The target was the SseB protein N-terminal domain-containing protein from bacteria.

Target sequence: MSNEANFDALVKETIANDGKSGDLTALDNLYGQVLALPTWHFIARGEFPDVRPYVASHPNYAEGKPMIRAFTDLDRLQRFVKENKLDDANGSHMVVSIPTESIIDYLEQFTSQGVHGIWFNSDTVSDGFFVPLTQLRTIKNRLLHIGWKQP

Starting minibinder sequence: MKFKLIFHLIKFYKNVVVNEYVLEDENGEPVILIFISPSEDAEDEEEVERDIKEFKKKYREKFKGYPRVKIDIGVSGEDYDLEDLQELARLLS

The two are predicted to dock like this:
């Protein structure tokens, strides 16, 4: 049986605790669970060896800044592709999945290209969650330092 | 011999799904694993068979210069974990 985290619930807990008492438990759980995934999924552009994640802006979120669109599972990604008509003229699309152990090194190559951060799970129910691109390593180091464990 | 998974690319087409894995050995040399399988939503078996043959031909040409390439038909490969991929890469080495 899959033990997949419920990212919508984790996001809701983070929102409910935002700005209260400096308690980082909900945020640490959200980021811990996303870093515990075996891979992160991106809509892909290009071809090997020059595969790049899809980047887009949304005027109502993240101050309209360009964000890498990431997904915690493939089903969410495929819904997003369909709903936003991101497949090509033949109905085709591409996904790149990057092992989480390599994700920071992979994404650092895009820091200089004007990408503000990563937007996970841009579903309407939760609106997903954001991570500034330059904060990934700090977040990972914090979780290791505090001994965060997957429940 | 250990291999590092660099990325997993999934290409969804009308009749087929292609799963591409790119790994690197300890010297940074690539191992390419390609799995071509019918799309879940495909309805025309003749079109599927034609497309699979066409994609197999395209991938053989695309990776012609690579010494370690595996192209499998009929196995999706999308659920392989790193241990599975390492075993497949070892068999090519």
């Amino acid at each position: 049986m899959s033990n997949e985290a419920n990212f919508d619930a984790l996001v809701k807990e983070t929102i409910a605790n935002d700005g209260k008492s400096g308690d980082l438990t909900a945020l640490d759980n959200l980021y811990g669970q996303v870093l515990a995934l075996p891979t992160w999924h991106f809509i892909a552009r290009g071809e090997f060896p020059d595969v790049r994640p899809y980047v887009a802006s949304h005027p109502n979120y993240a101050e309209g800044k360009p964000m890498i669109r990431a997904f915690t599972d493939l089903d969410r990604l495929q819904r997003f592709v369909k709903e936003n008509k991101l497949d090509d003229a033949n109905g085709s699309h591409m996904v790149v999945s990057i092992p989480t152990e390599s994700i920071i090194d992979y994404l650092e190559q895009f820091t200089s290209q004007g990408v503000h951060g990563i937007w996970f799970n841009s579903d309407t129910v939760s609106d997903g969650f954001f991570v500034p691109l330059t904060q990934l390593r700090t977040i990972k180091n914090r979780l290791l330092h505090i001994g965060w464990k997957q429940p | 011999m250990k291999f590092k998974l660099i990325f997993h690319l999934i290409k969804f087409y009308k009749n087929v799904v292609v799963n591409e894995y790119v790994l690197e050995d300890e010297n940074g040399e690539p191992v390419i694993l390609i799995f071509i399988s019918p799309s879940e939503d495909a309805e025309d078996e003749e079109e599927v068979e034609r497309d699979i043959k066409e994609f197999k031909k395209k991938y053989r040409e695309k990776f012609k210069g690579y010494p370690r390439v595996k192209i499998d038909i009929g196995v999706s490969g999308e659920d392989y974990d790193l241990e599975d991929l390492q075993e497949l890469a070892r068999l090519l080495s």

All structures and binding effects described here were predicted by computation, not measured in a laboratory.

## Mutant 1

The predicted consequence of p.Leu9Phe/p.Ile10Val/p.Phe12Leu was greatly weakened binding relative to the starting design, which served as the reference. All three positions lay on the binder's first strand. Leu9 had rested against target Val51, Met94 and Val96, Ile10 had paired its backbone with target Val95, and Phe12 had lain against target Gln78, His93 and Val95. The mutant could not be placed reliably, so the loss could not be traced to one mutation.

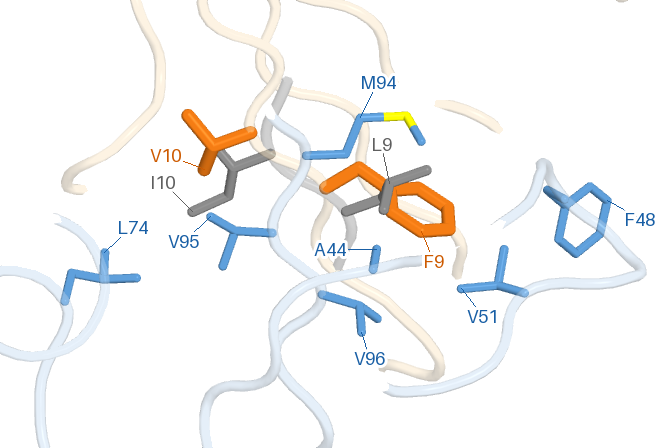
Binder p.Leu9Phe/p.Ile10Val near target Val51, Met94, Val95 and Val96, with old side chains gray, new ones orange and target residues blue. Only one of the repeated predictions is pictured each time, with dashes for its possible hydrogen bonds; some don't hold up in repeat predictions, and the text doesn't count them.

## Mutant 2

When p.Ile10Phe/p.Phe12Ile/p.Phe63Leu was introduced into the reference, predicted binding fell sharply. Again no trustworthy binding arrangement emerged. The binder had given up the rings of Phe12 and of Phe63, a first-helix residue touching target Phe48, while gaining bulk at position 10. Any of these could have spoiled the fit.

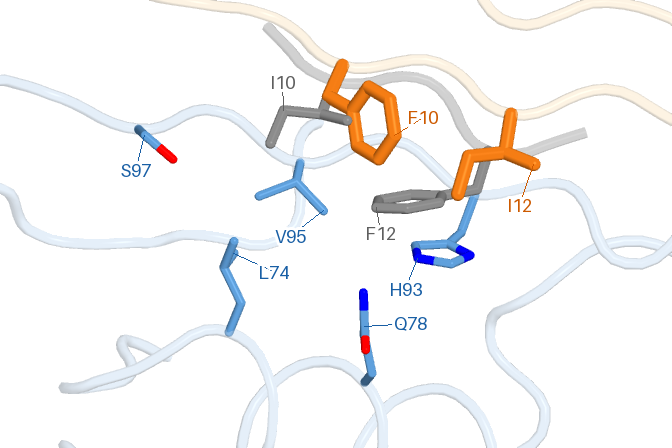
Binder p.Phe12Ile/p.Ile10Phe near target Leu74, Gln78, His93 and Val95.

## Mutant 3

For the p.Val69Ala/p.Gly74Glu/p.Val75Asp variant, the computed strength of binding stayed about the same. These binder positions, on the fourth strand and in a loop, made no lasting contact with the target before or after, which probably explained why even added charges mattered little. The reference was retained.

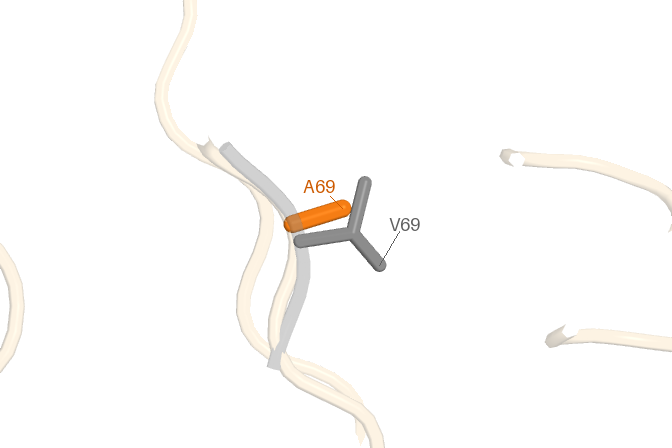
Binder p.Val69Ala, with no target residue close enough to be drawn.

## Mutant 4

Variant p.Phe7Gly/p.Lys11Asn/p.Phe12Ile was predicted to be affinity-lowering. Binder Phe7 had nestled against target Phe48 and Val96, whereas glycine, lacking a side chain, only grazed the surface. Asn11 still touched target Met94 but could not replace the lysine's salt bridge to target Glu47. Ile12 kept its backbone hydrogen bond to target His93 but no longer reached Gln78 or Val95. The first strand appeared to need its side chains as well as its backbone.

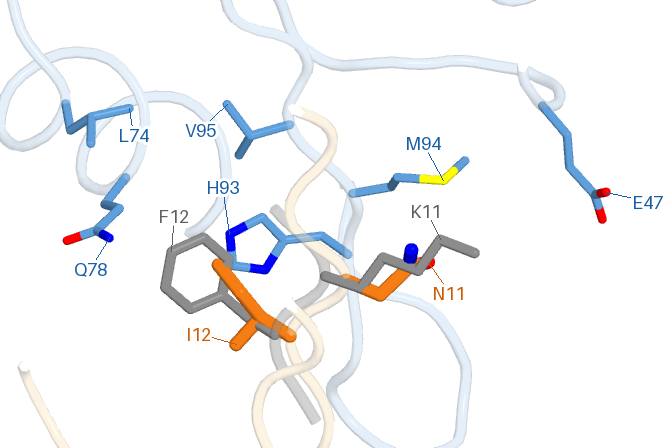
Binder p.Phe12Ile/p.Lys11Asn near target Glu47, Gln78, His93 and Met94.

## Mutant 5

The pair p.Phe12Tyr/p.Ser76Leu improved predicted binding. Tyr12 preserved the ring's contacts with target His93 and Val95 and added a hydrogen bond to target Gln78, a polar partner suited to its hydroxyl. Binder Leu5 also gained a hydrogen bond with target Ser102. Loop position 76 stayed clear of the target, making tyrosine the likelier contributor, although it was not tested alone. Both mutations were carried into the new reference.

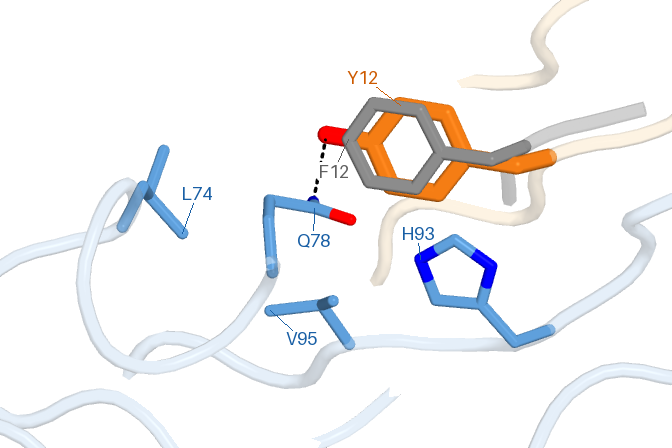
Binder p.Phe12Tyr near target Leu74, Gln78, His93 and Val95.

## Mutant 6

If tested, p.Lys4Glu/p.Leu5Lys/p.Tyr12Trp was expected to come out far behind the reference. At the start of the binder's first strand, Lys4 had brushed target Glu101, Ser102 and Asp105, an acidic patch likely to repel glutamate, and Glu4 made no lasting contact. Lys5 lost the leucine's contact with target Pro99 and its hydrogen bond with Ser102. Trp12 covered target Gln78, His93 and Val95 and hydrogen-bonded with Ser92, though no longer with Gln78, so its share of the loss was unclear.

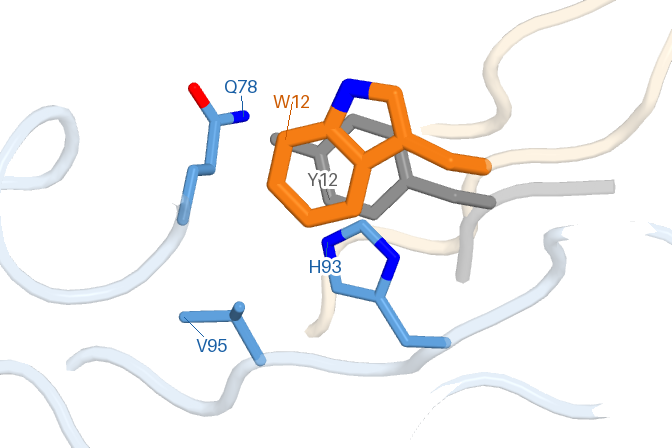
Binder p.Tyr12Trp near target Gln78, His93 and Val95.

## Mutant 7

The computed consequence of p.Lys4Arg/p.Leu9Ser was much weaker binding. Binder Arg4 formed a salt bridge with target Glu101 and a hydrogen bond with Ser102. Ser9, however, scarcely reached the target, where leucine had sat against Val51 and Val96. Leaving a small polar residue on this hydrophobic patch probably cost more than the new bonds supplied.

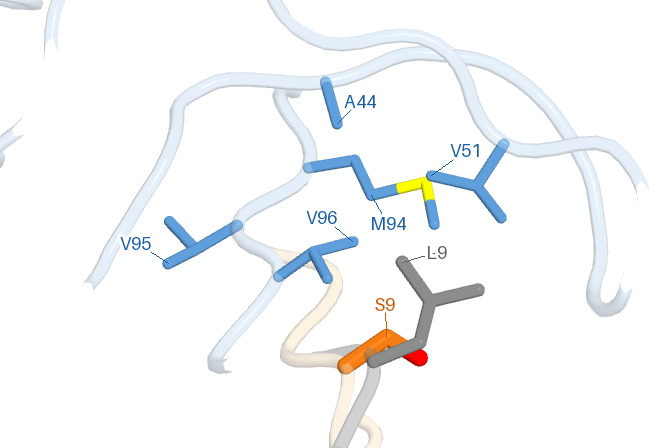
Binder p.Leu9Ser near target Val51, Met94 and Val96.

## Mutant 8

When p.Leu9Tyr/p.Ile10Leu was introduced, modelled binding was greatly weakened. Binder Leu10 met target Val95 much as isoleucine had. Tyr9 spread beyond the leucine's footprint to target Ala44 and Glu47 and hydrogen-bonded to the Gly46 backbone. Meanwhile, binder Ile32 and Lys62 lost their contacts with target Phe48, and Leu5 lost its bond with Ser102. Together with the Phe9 mutant, this suggested that a ring was too bulky here, however much surface it touched.

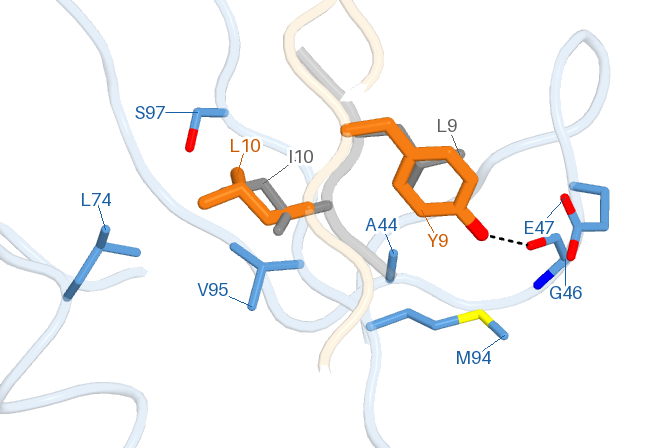
Binder p.Leu9Tyr/p.Ile10Leu near target Ala44, Gly46, Glu47 and Val95.

## Mutant 9

For the p.Tyr12Ile/p.Lys14Tyr/p.Lys62Glu variant, predicted binding strength shrank markedly. Binder Ile12 lost the tyrosine's contacts with target Gln78 and Val95, and loop residue 14 lost its faint contact with target Asn90 and Ser92. In the binder's first helix, Lys62 had made a salt bridge with target Glu47 and a hydrogen bond to the Phe48 backbone. Glu62 instead put one negative charge beside another. Both the missing ring and the reversed charge were plausible causes.

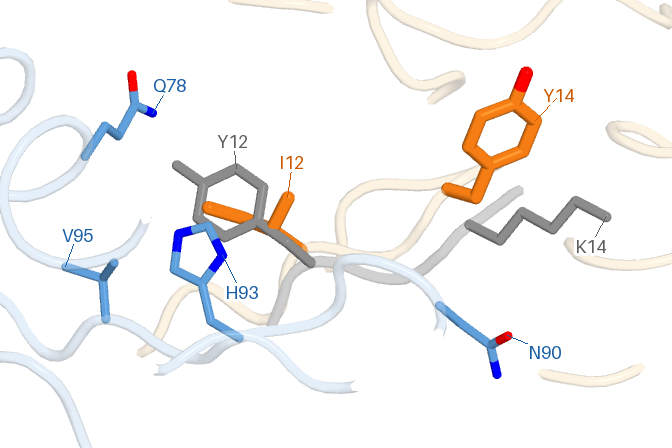
Binder p.Tyr12Ile/p.Lys14Tyr near target Gln78, Asn90, His93 and Val95.

## Mutant 10

Variant p.Phe7Val/p.Lys62His was classed as affinity-lowering in the predictions. Binder Phe7 had spanned target Phe48, Val96 and Ile98, while the shorter valine reached only Ile98. His62 kept the hydrogen bond to the target Phe48 backbone and lay against Glu47, but the salt bridge disappeared, consistent with histidine being mostly uncharged. Either loss could have accounted for the result.

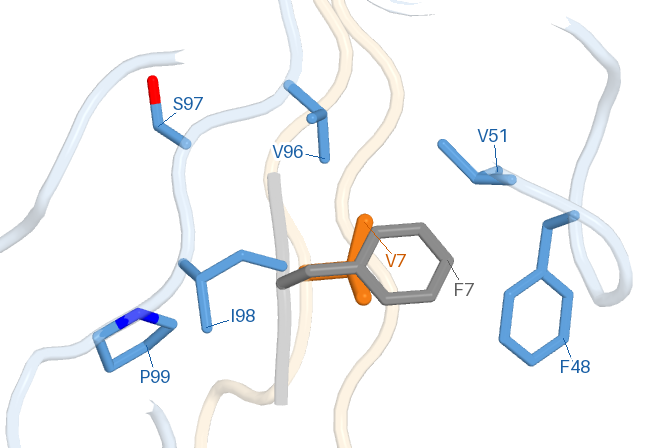
Binder p.Phe7Val near target Phe48, Val96 and Ile98.

## Mutant 11

The combination p.Phe7Met/p.His8Pro/p.Tyr13Met severely weakened predicted binding. Binder Met7 settled against target Val51 and Val96 but left Phe48 and Ile98, and loop residue Met13 leaned on target Ser92 more than tyrosine had. His8 had paired its backbone with target Ser97, and that bond vanished with Pro8, which touched Ile98 instead. Proline lacks a backbone amide hydrogen and distorts strands, making it the leading suspect.

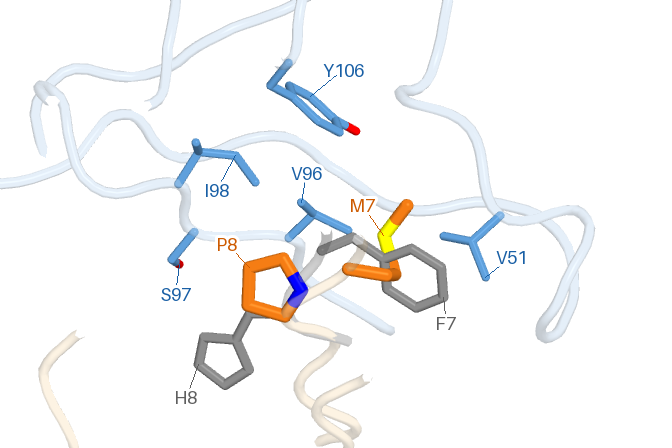
Binder p.Phe7Met/p.His8Pro near target Val51, Val96, Ser97 and Ile98, with the old binder laid onto the new pose.

## Mutant 12

If tested, p.Phe7Ile/p.Lys14Asn was expected to trail the reference. The local contacts did not explain this: binder Ile7 retained target Phe48, Val96 and Ile98 and added Val51, while Asn14 gained a hydrogen bond to the target Asn90 backbone. Elsewhere, binder Leu5 lost its bond with target Ser102, and Ile32 and Lys62 let go of target Phe48. The branched side chain may have shifted how the binder sat.

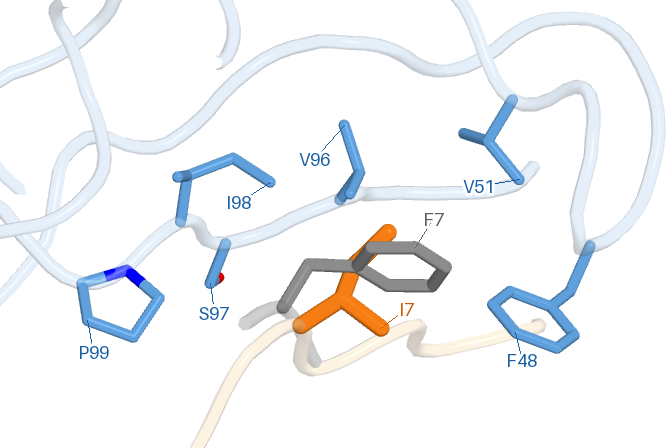
Binder p.Phe7Ile near target Phe48, Val51, Val96 and Ile98.

## Mutant 13

The predicted consequence of p.Ile6Lys/p.His8Gln/p.Leu91Glu was strengthened binding. Binder Lys6 only skimmed target Ile98, Pro99 and Ser102, as isoleucine had, and Gln8 kept the backbone bond with target Ser97. Position 91, in the binder's second helix, remained away from the interface. Binder Lys62 and Tyr66 drew against target Glu47 and Phe48, respectively, but other contacts lapsed, leaving no clear explanation for the gain. This mutant became the reference.

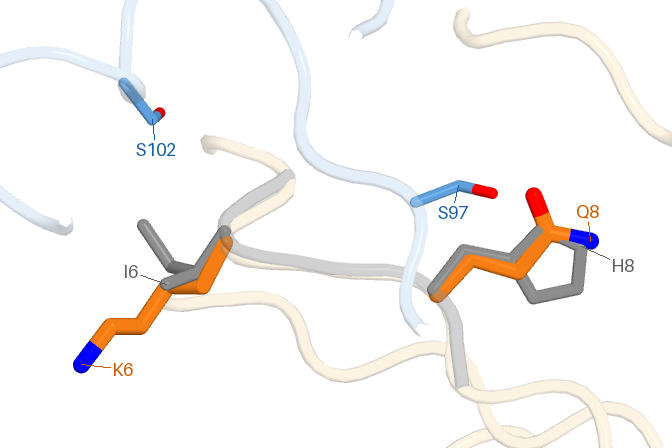
Binder p.His8Gln/p.Ile6Lys near target Ser97 and Ser102.

## Mutant 14

When p.Gln8His/p.Leu9Ile/p.Ile10Ala was introduced into the reference, computed binding was weakened. Binder positions 8 and 10 kept their backbone bonds to target Ser97 and Val95, but alanine lost the side-chain contact with Val95. Ile9 touched target Phe48 in place of Val96, and binder Tyr66 slipped off Phe48. These small rearrangements did not single out a cause.

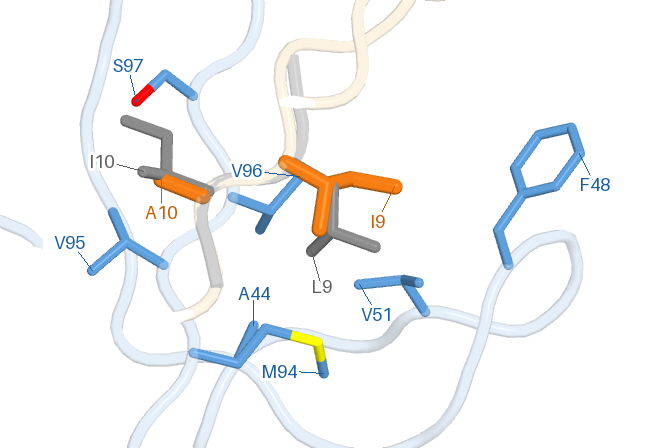
Binder p.Leu9Ile/p.Ile10Ala near target Phe48, Val51, Val95 and Val96.

## Mutant 15

For the p.Tyr12Gln/p.Lys62Thr variant, the expected strength of binding dropped steeply. Binder Gln12 held on to target His93 but lost the hydrogen bond to Gln78 and the contact with Val95, suggesting that polarity could not substitute for a ring. Thr62, short and neutral, lost the salt bridge to target Glu47 and made no lasting contact at all.

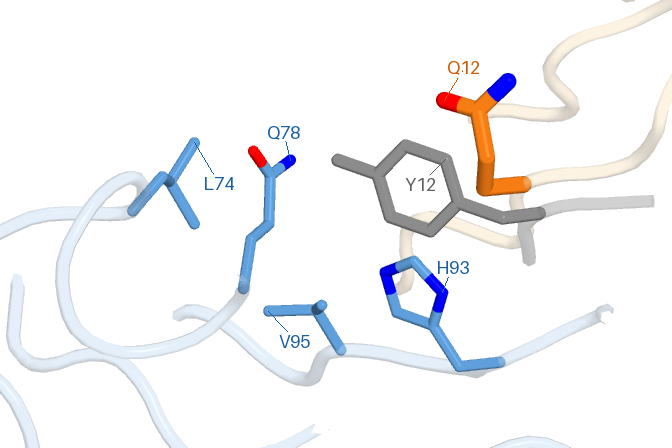
Binder p.Tyr12Gln near target Gln78, His93 and Val95.

## Mutant 16

Variant p.Phe7Met/p.Gln8His/p.Ile10Ala was predicted to be affinity-enhancing. Binder Met7 left target Phe48 and extended across Val51, Val96, Ile98 and Tyr106, a hydrophobic surface that seemed to suit a long, flexible side chain. His8 and Ala10 maintained the backbone pairing. Binder Lys4 gained contact with target Glu101, while Tyr12 lost its hydrogen bond to target Gln78.

Mutant 14 had shared His8 and Ala10 yet fared worse, which pointed to Met7, although that mutant also carried Ile9. The result also reinforced the suspicion of proline in mutant 11. All three mutations entered the reference.

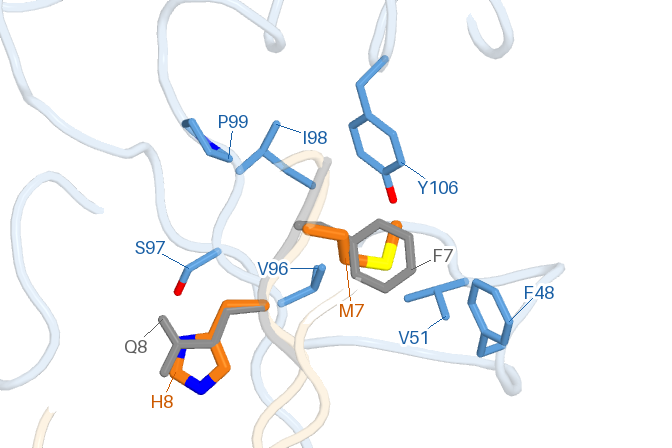
Binder p.Phe7Met/p.Gln8His near target Val51, Val96, Ser97, Ile98 and Tyr106.

## Mutant 17

The pair p.Leu9Ile/p.Ile32His had no appreciable effect on predicted binding. Binder Ile9 stayed on target Val51 and exchanged Val96 for Met94. On the binder's third strand, His32 rested against target Phe48 as isoleucine had. A similarly sized aliphatic residue thus appeared acceptable at position 9, at least in this background. The reference was unchanged.

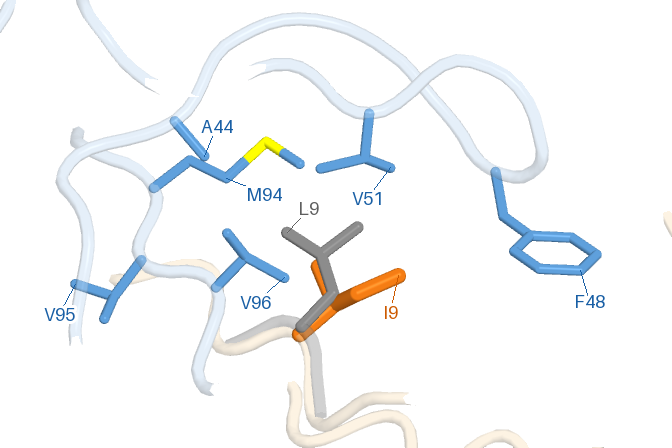
Binder p.Leu9Ile near target Val51, Met94 and Val96.

## Mutant 18

If tested, p.Leu9Val/p.Tyr12His/p.Tyr13Leu was expected to finish about level with the reference. Binder Val9 kept target Val51 and Val96 and added Phe48 and Met94. His12 retained a flat ring against target His93 and the backbone bond, though it lost Val95, and Leu13 grazed target Ser92 as tyrosine had. Binder Lys11 lost its salt bridge to target Glu47, but binder Glu20 also moved away from that like charge, perhaps compensating. These mutations were not carried forward.

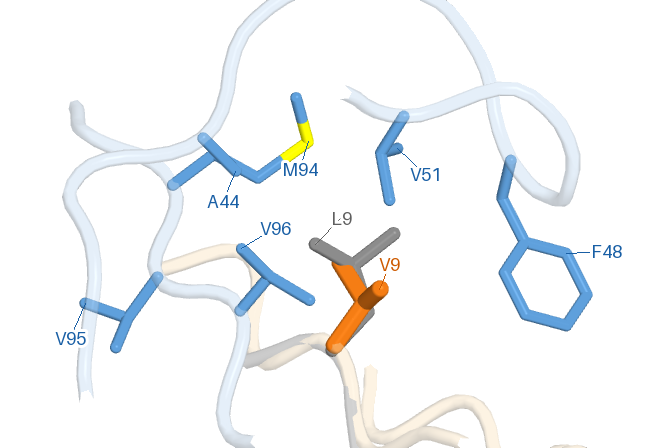
Binder p.Leu9Val near target Phe48, Val51, Met94 and Val96.

## Final design

Mutant 16 was the best design overall, with a confidently modelled interface and far better predicted binding than the start. It carried p.Ile6Lys/p.Phe7Met/p.Ile10Ala/p.Phe12Tyr/p.Ser76Leu/p.Leu91Glu, position 8 having returned to histidine.

Final sequence: MKFKLKMHLAKYYKNVVVNEYVLEDENGEPVILIFISPSEDAEDEEEVERDIKEFKKKYREKFKGYPRVKIDIGVLGEDYDLEDLQELARELS

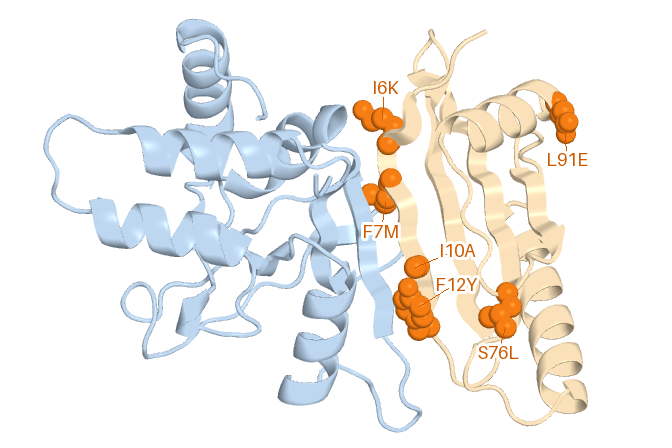
The final complex, with the target pale blue, the binder pale orange and side chains that differ from the start as orange spheres.

The predictions favored a binder strand whose positions 8, 10 and 12 paired through the backbone with target Ser97, Val95 and His93. Histidine or glutamine served at 8, and isoleucine or alanine at 10. The best design placed a flexible methionine at 7, against target Val51, Val96, Ile98 and Tyr106, and a medium-sized aliphatic residue at 9, where leucine, isoleucine and valine all fitted. Position 12 favored a single aromatic ring, with tyrosine retained and histidine tolerated.

Around that strand, the favored designs kept binder Leu5 on target Pro99, Lys4 near target Glu101, Lys11 and especially Lys62 facing target Glu47, and Val22, Ile32 and Phe63 against target Phe48. Although mutations were always tested in combination, the predictions argued against proline in the pairing strand, glycine, valine or isoleucine at 7, aromatic or small polar residues at 9, non-aromatic residues at 12, and new acidic residues facing target Glu47 or Glu101.